# Antibody Fv substitutions against an anti-sigma factor antagonist

The target is an anti-sigma factor antagonist from an Acidobacteriota bacterium, possibly a single domain of it.

Target sequence: MSLSIEIRQIEVVVVLELAGRLSVLEPEVKQIARRLIERGARFFIINLANVSYLDNFGLGQLCWIYTVVRNRGGDMKLLKPTPRIKQLLNITKLDTVFESCDREADAIASMPVVRTSVSV

Starting Fv: VH: EVQLVESGGGLVQPGGSLRLSCVASGFTFSSYSMNWVRQAPGKGLEWLSYINSDGDIIYYADSVKGRFTISRDNAKNSMYLQMNSLRAEDTAVYYCVREPKLSRSRGGPVELASWGQGTLVTVSS VL: DIVMTQSPLSLPVTPGEPASISCRSSQSSLGFLPKLVDWYLQKPGQSPQLLIYLISNRASGVPDRFSGSGSGTDFTLKISRVEAEDVGVYYCMQLQLPSTFGQGTRLEIK

Predicted structure:
Amino acid sequence: MSLSIEIRQIEVVVVLELAGRLSVLEPEVKQIARRLIERGARFFIINLANVSYLDNFGLGQLCWIYTVVRNRGGDMKLLKPTPRIKQLLNITKLDTVFESCDREADAIASMPVVRTSVSV
Amino acid sequence: EVQLVESGGGLVQPGGSLRLSCVASGFTFSSYSMNWVRQAPGKGLEWLSYINSDGDIIYYADSVKGRFTISRDNAKNSMYLQMNSLRAEDTAVYYCVREPKLSRSRGGPVELASWGQGTLVTVSS
Amino acid sequence: DIVMTQSPLSLPVTPGEPASISCRSSQSSLGFLPKLVDWYLQKPGQSPQLLIYLISNRASGVPDRFSGSGSGTDFTLKISRVEAEDVGVYYCMQLQLPSTFGQGTRLEIK
């Protein structure tokens, strides 16, 4: 009953792949996101496909990330929320705040991608 | 105990093809992203390819793009690397690598990357 | 692909002395996102092992004499007091897909 997190970077986007329980006892998503935001991350995809449990504290962590990156000109999107999670987002009205995608490629494509010239 | 066992390496002529397999055990394979990495004899590590847990996100190094194809079969706990148009510079030990994860509730901040023992591919006439 | 350049490529060290290995990215991560970098150690005859993840975080079981730092395109692994067990080849790896390793730094006891 633990949370595990894989971190990937694709262009300007950080993908957090979560597995397990996102709850009051697992504040690590917020802590990891905070460290990444301090280092300049602004665009996040939160993959929820393997999240077995999500409570209001877990939602609070997602809201914190969203608010912080939006205030800094970034964005946060959800990926593959389960039917249970979609119901929770609907009941809490967070489905009007968070954009959800079913495919990672679509989530990445919907974010601004700025490529700089390579200097060698 | 986490185990990754590569197989399918061997001697092949330039221009030939070979298919590597990686069989995983001791963890929930379908929850992990996977990588292929190679190391030519006496040389450094070279990352080759990534496949996410669902298999719908795939990346390749420029050196193998168009020639190698990564795939996975989560029902068989297996990942594959199809290698076509092989060249002498593809001679290396090929490693199957499980992507590391961060975990807090088990008392550790990081689940370590797990590497197989490698399988040798030799491309020679 | 992003090129990661390590320096030095060979590092002979007297036991008990500090060591420092640098790694430089051919480009910053798309302007405002800093490059995320991991460090690996391959001991003789072994598969590589993760030492440092996300620039500065020690992996489980890694002694606190290892530390990582960096910003922009420049990253550093430091060993405060080298021990005999630290012998091997150190690799940095940038995490932006497609990922790339540095060339490796061979640390030896002189």
């Amino acid at each position: 009953m633990s949370l595990s997190i894989e971190i990937r970077q694709i262009e300007v986007v950080v993908v957090l792949e979560l597995a397990g329980r996102l709850s009051v006892l697992e504040p690590e998503v917020k802590q990891i996101a905070r460290r990444l935001i301090e280092r300049g991350a602004r665009f996040f995809i939160i993959n929820l496909a393997n999240v077995s449990y999500l409570d209001n504290f877990g939602l609070g962590q997602l809201c914190w990330i969203y608010t912080v990156v939006r205030n800094r000109g970034g964005d946060m999107k959800l990926l593959k929320p389960t039917p249970r999670i979609k119901q929770l987002l609907n009941i809490t009205k967070l489905d009007t705040v968070f954009e959800s995608c079913d495919r990672e490629a679509d989530a990445i494509a919907s974010m601004p991608v700025v490529r700089t010239s390579v200097s060698v | 105990e986490v185990q990754l066992v590569e197989s399918g390496g061997g001697l092949v002529q330039p221009g030939g093809s070979l298919r590597l397999s990686c069989v995983a055990s001791g963890f929930t394979f379908s929850s992990y992203s996977m990588n292929w990495v190679r190391q030519a004899p006496g040389k450094g590590l070279e990352w080759l390819s990534y496949i996410n847990s669902d298999g719908d996100i795939i990346y390749y190094a420029d050196s193998v793009k168009g020639r190698f194809t990564i795939s996975r079969d989560n029902a068989k706990n297996s990942m594959y690397l199809q290698m076509n148009s092989l060249r002498a510079e593809d001679t290396a030990v090929y490693y199957c690598v499980r992507e590391p994860k961060l975990s807090r509730s088990r008392g550790g901040p990081v689940e370590l990357a797990s590497w197989g023992q490698g399988t040798l591919v030799t491309v020679s006439s | 692909d992003i090129v990661m350049t390590q320096s030095p490529l060979s590092l002979p060290v007297t036991p008990g002395e500090p060591a420092s290995i640098s790694c430089r990215s051919s480009q910053s991560s798309l302007g405002f996102l800093p490059k995320l970098v991991d460090w690996y150690l391959q001991k003789p005859g072994q598969s590589p092992q993760l030492l440092i993840y996300l620039i500065s975080n020690r992996a489980s079981g890694v002694p606190d004499r290892f530390s990582g730092s960096g910003s922009g395109t420049d990253f550093t692994l430091k060993i405060s007091r080298v021990e005999a067990e630290d012998v091997g080849v150190y690799y940095c790896m940038q995490l932006q897909l497609p990922s790339t390793f540095g060339q490796g730094t061979r640390l030896e006891i002189k």

The site centers on the target's strand from L3 to I10, with the E11–V12 loop, helical residues I32, L36, R39 and E104, and K80 around it. Numbering is sequential within each chain, not by an antibody scheme. All structures and binding effects are computational predictions, with no experimental measurements behind them.

Each mutant is built from and compared with the current lead, initially the starting Fv. Substitutions carry forward only where stated.

## Heavy S103R

Heavy S103, in CDR-H3, grazes target S2, L3, S4 and E28. With arginine here, the Fv is predicted to bind much more weakly. No reliable pose emerges, perhaps because the long side chain crowds the start of the strand.

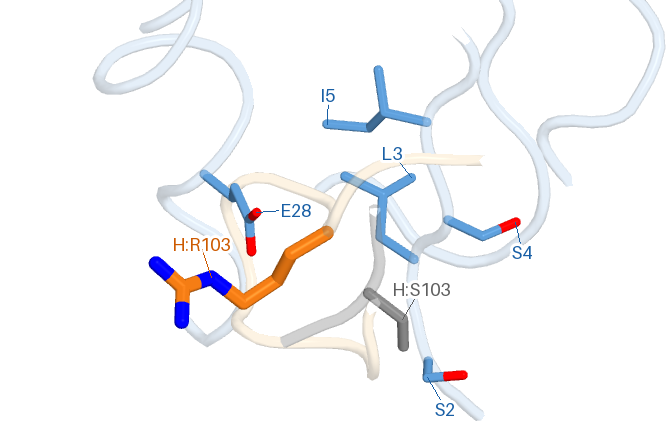
Heavy S103R overlaid on the lead's pose near target S2–I5 and E28, with the old side chain gray, the new one orange and target residues blue. Dashes in these pictures mark polar contacts in a single prediction; the description keeps to bonds found in a majority of the models.

## Light L36P

Light L36, in CDR-L1, rests against target Q9 and L36. Predicted binding is far weaker with proline, and the pose is uncertain. Proline probably sacrifices leucine's nonpolar reach while constraining the backbone.

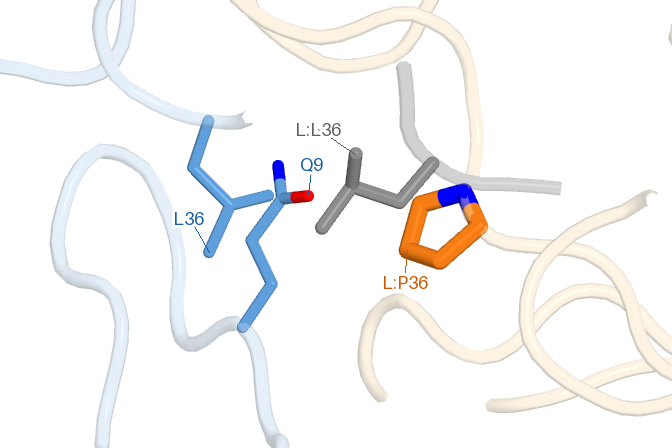
Light L36P with target Q9 and L36.

## Light P34D

Light P34, also in CDR-L1, lies against target R39 and G40. The mutant is predicted to bind much more weakly and cannot be placed reliably. Aspartate could in principle pair with R39, but proline's shape and rigidity may matter more.

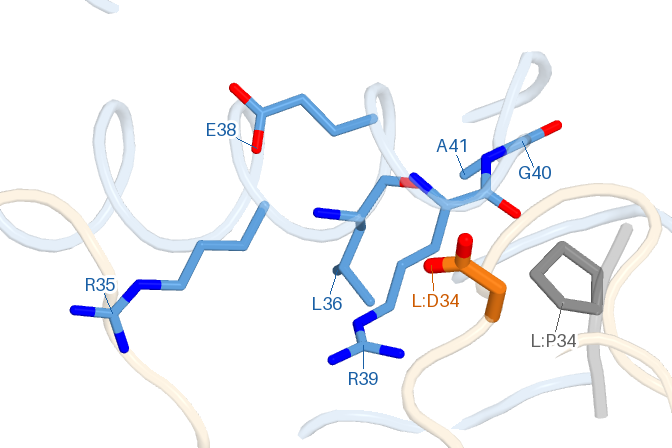
Light P34D overlaid on the lead's pose near target R35, L36 and E38–A41.

## Heavy P100A

Heavy P100, in CDR-H3, only brushes target E6. Alanine gives weaker predicted binding and no dependable pose. With so little direct contact, the proline may serve to shape the loop.

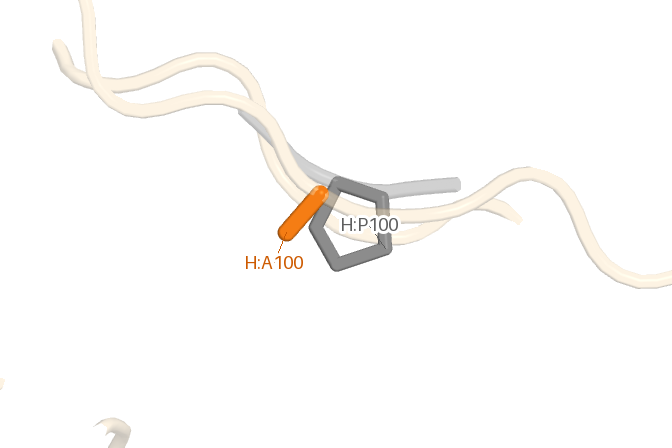
Heavy P100A, with no target residue near enough to draw.

## Heavy D54Y

Heavy D54, in CDR-H2, forms a salt bridge with target K80. The tyrosine mutant is predicted to bind far more weakly. Its placement is unresolved, but a bulky neutral ring cannot preserve the charge pair, which is the likely cost.

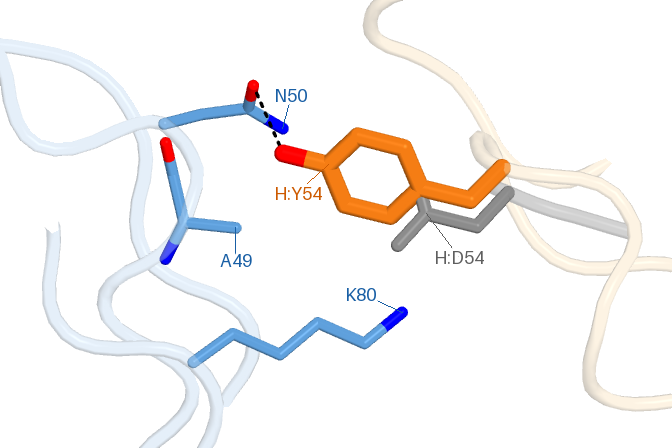
Heavy D54Y with target A49, N50 and K80.

## Light L95Q

Light L95, in CDR-L3, makes marginal contact with target Q9. The Fv is predicted to bind more weakly with glutamine, and its pose is unclear. A polar side chain of similar bulk may fit poorly at this loop position.

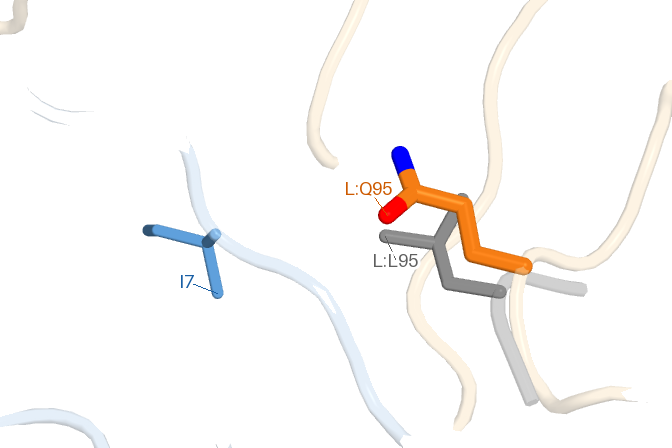
Light L95Q with target I7.

## Light L30Y

Light L30, in CDR-L1, sits against target E11 and V12. Predicted binding weakens sharply with tyrosine. No trustworthy pose results, so crowding by the larger ring is only a possibility.

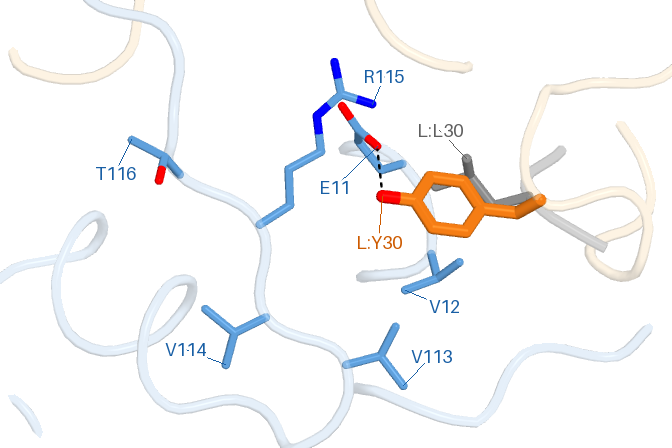
Light L30Y with target E11, V12 and V113–T116.

## Light K35W + light S99R

Light K35, in CDR-L1, skims target Q9, while light S99, in CDR-L3, has no persistent contact. This mutant is predicted to bind much more tightly and becomes the current lead.

The pose shifts. Light W35 nestles against target Q9, V12, V14, G40 and A41, with backbone hydrogen bonds to Q9 and R39, whereas light R99 only grazes I7 and R8. Light L33 trades packing on Q9 for a backbone hydrogen bond, and heavy L102 loses target I7. The broad indole plausibly suits this largely nonpolar patch, although neither substitution is tested alone.

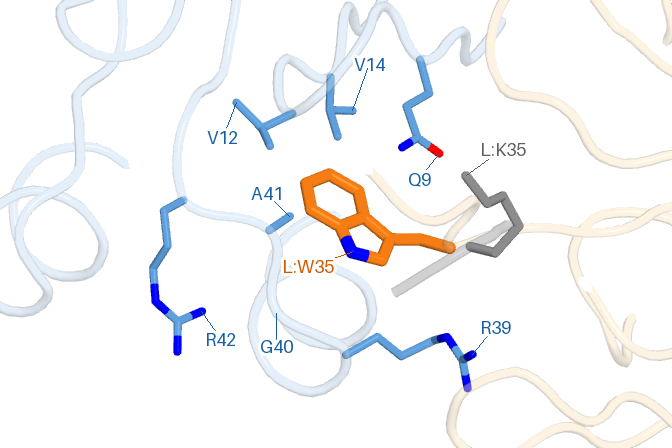
Light K35W with target Q9, V12, V14 and R39–R42.

## Heavy P100A in the W35 + R99 background

Heavy P100 still only brushes target E6. Here the alanine mutant is predicted to bind much more weakly. Alanine has no lasting target contact, and heavy L102 regains target I7 without rescuing the mutant. A role for proline in shaping CDR-H3 fits both backgrounds.

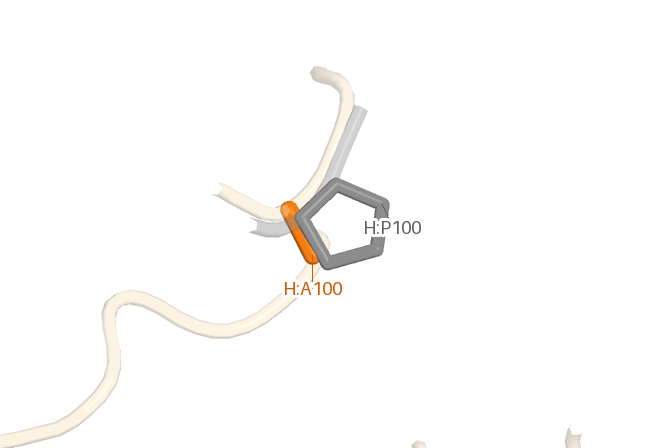
Heavy P100A, with no target residue within drawing range.

## Heavy L102M + light N57Q

Heavy L102, in CDR-H3, pairs backbones with target I5 and packs against I32. Light N57, in CDR-L2, now lightly touches target R35. Together the substitutions weaken predicted binding. Both new residues keep those contacts, but heavy D56 loses a salt bridge with target K80 and light L97 leaves R8. These losses may explain the result, but cannot be assigned to either substitution.

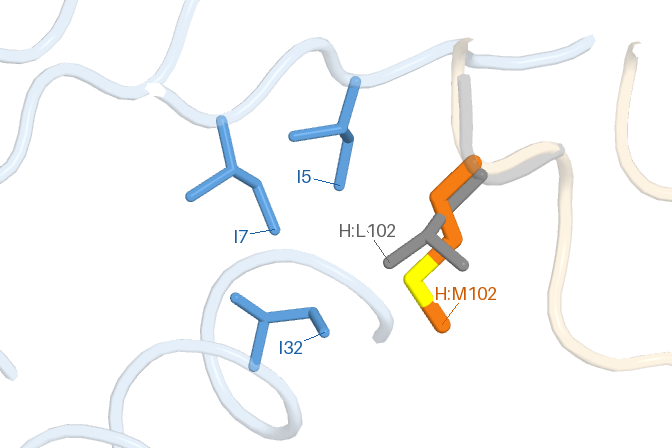
Heavy L102M with target I5, I7 and I32.

## Light Y53W + light R99H

Light Y53, a framework residue, grazes target I5, E6 and I7, and light R99 grazes I7 and R8. The pair is predicted to bind far more weakly. Tryptophan retains only slight contact with I5, and histidine has no stable contact. Such small changes do not explain the size of the effect.

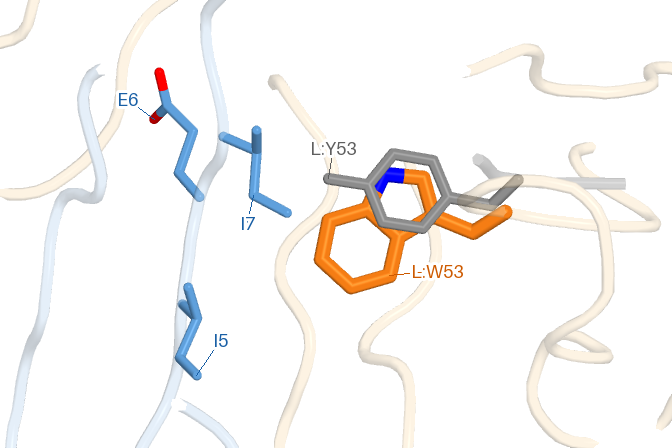
Light Y53W with target I5, E6 and I7.

## Light L33S

Light L33, in CDR-L1, hydrogen-bonds to target Q9 through its backbone. Predicted binding is essentially unchanged with serine, and the current lead stays. The bond survives, suggesting that the side chain contributes little here.

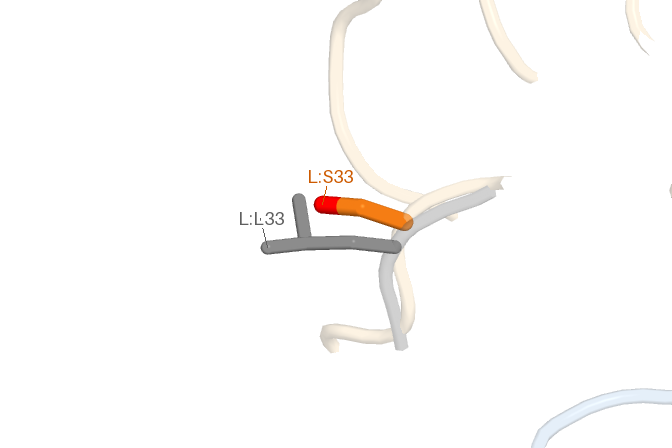
Light L33S, with no target residue close enough to show.

## Heavy R104S + light L36R

Heavy R104, in CDR-H3, packs against target E28 and forms a salt bridge with it, while light L36 contacts target L36. The mutant is predicted to bind much more weakly.

In a shifted pose, serine hydrogen-bonds to target L3 and E26, and arginine to the backbone of I7. The salt bridge disappears, as do the contacts of heavy Y59 with target I10 and light L33 with Q9. The new bonds apparently fail to replace the charge pair and nonpolar packing, though the substitutions' effects cannot be separated.

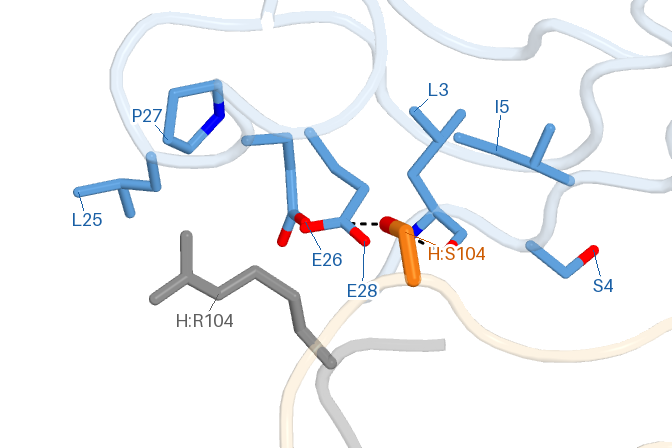
Heavy R104S with target L3–I5 and L25–E28.

## Light L95G

Light L95 remains in marginal contact with target Q9. With glycine, the Fv is predicted to bind more tightly, and it becomes the current lead.

Glycine itself still just grazes Q9. However, light L36 moves from target L36 onto I7 and R8, and light W35 gains a hydrogen bond to the R39 backbone as light G70 loses its bond to that residue. Removing the side chain may let neighboring loops settle onto the strand, room that glutamine would not have provided.

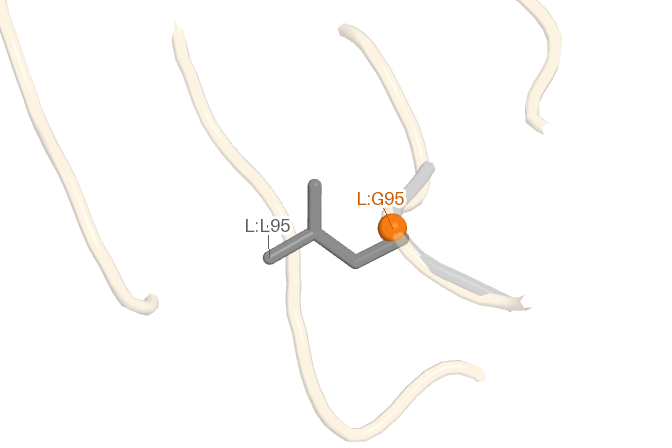
Light L95G, with no target residue near enough to appear.

## Heavy E99V

Heavy E99, in CDR-H3, packs against target E6 despite their shared negative charge. Valine leaves predicted binding about the same and is not carried forward. It keeps the packing without the like charge, while heavy K101 gains a hydrogen bond to target S4 and heavy S53 loses one to E17. Any relief from repulsion appears small or offset.

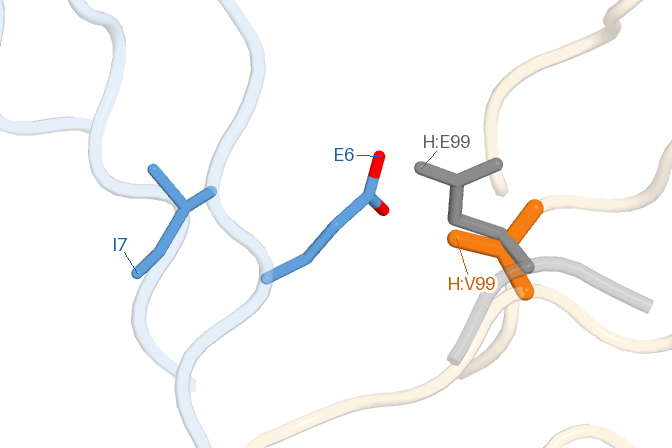
Heavy E99V with target E6 and I7.

## Heavy E99D

Aspartate shortens the same glutamate beside target E6. This mutant is predicted to bind far more weakly. The like charge remains but the packing is lost, and a new hydrogen bond from light S56 to target R35 does not compensate. Taken with valine, this suggests that packing against E6 matters more than removing the charge.

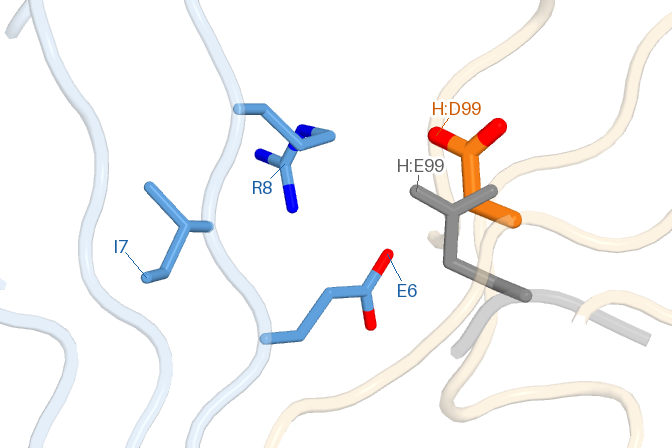
Heavy E99D with target E6, I7 and R8.

## Heavy I57P

Heavy I57, in CDR-H2, leans on target E104. Proline gives tighter predicted binding, making this mutant the current lead. The E104 contact persists, heavy Y59 adds a hydrogen bond to E104, and heavy N52 replaces S53 in bonding to target E17. Heavy R104 also gains packing against target E26. Proline may hold CDR-H2 in a shape that suits these acidic partners.

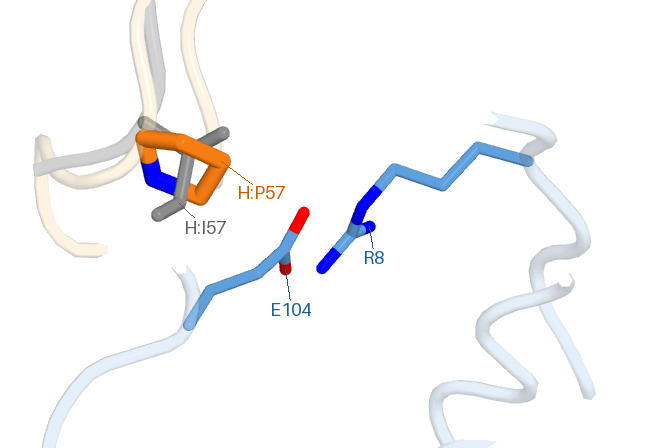
Heavy I57P with target R8 and E104.

## The resulting design

The best design carries heavy I57P and light K35W + L95G + S99R. It is predicted to bind much more tightly than the starting Fv, with a confidently modelled interface.

Final Fv: VH: EVQLVESGGGLVQPGGSLRLSCVASGFTFSSYSMNWVRQAPGKGLEWLSYINSDGDPIYYADSVKGRFTISRDNAKNSMYLQMNSLRAEDTAVYYCVREPKLSRSRGGPVELASWGQGTLVTVSS VL: DIVMTQSPLSLPVTPGEPASISCRSSQSSLGFLPWLVDWYLQKPGQSPQLLIYLISNRASGVPDRFSGSGSGTDFTLKISRVEAEDVGVYYCMQGQLPRTFGQGTRLEIK

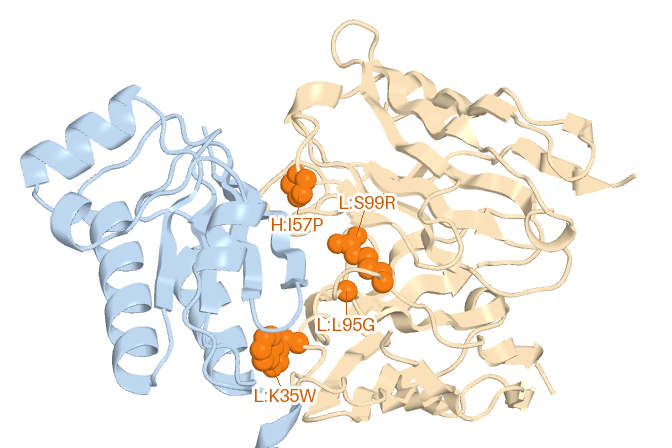
The whole complex, with the target pale blue, the Fv pale orange and side chains that differ from the start as orange spheres.

## What this target wants from a binder

The predictions favor a binder that follows the target's strand, pairing backbones at I5 through heavy L102 and at Q9 through light L97. Heavy S33 and Y50 supply hydroxyls to target E6, and heavy 99 needs to pack there, as glutamate or valine does. The favored designs cover target V12, V14, G40 and A41 with tryptophan at light 35, introduced alongside light R99, and keep leucine at light 30 and 36. At the edges they match charges, with heavy D54 facing target K80, heavy D56 facing R103 and heavy R104 facing E26.

Loop shape also appears important: the predictions favor proline at heavy 57 and 100 and glycine at light 95, while light 33 tolerates serine. They argue against bulky replacements at heavy 54, heavy 103 and light 30, aspartate at heavy 99 or in place of light P34, proline at light 36, and glutamine at light 95.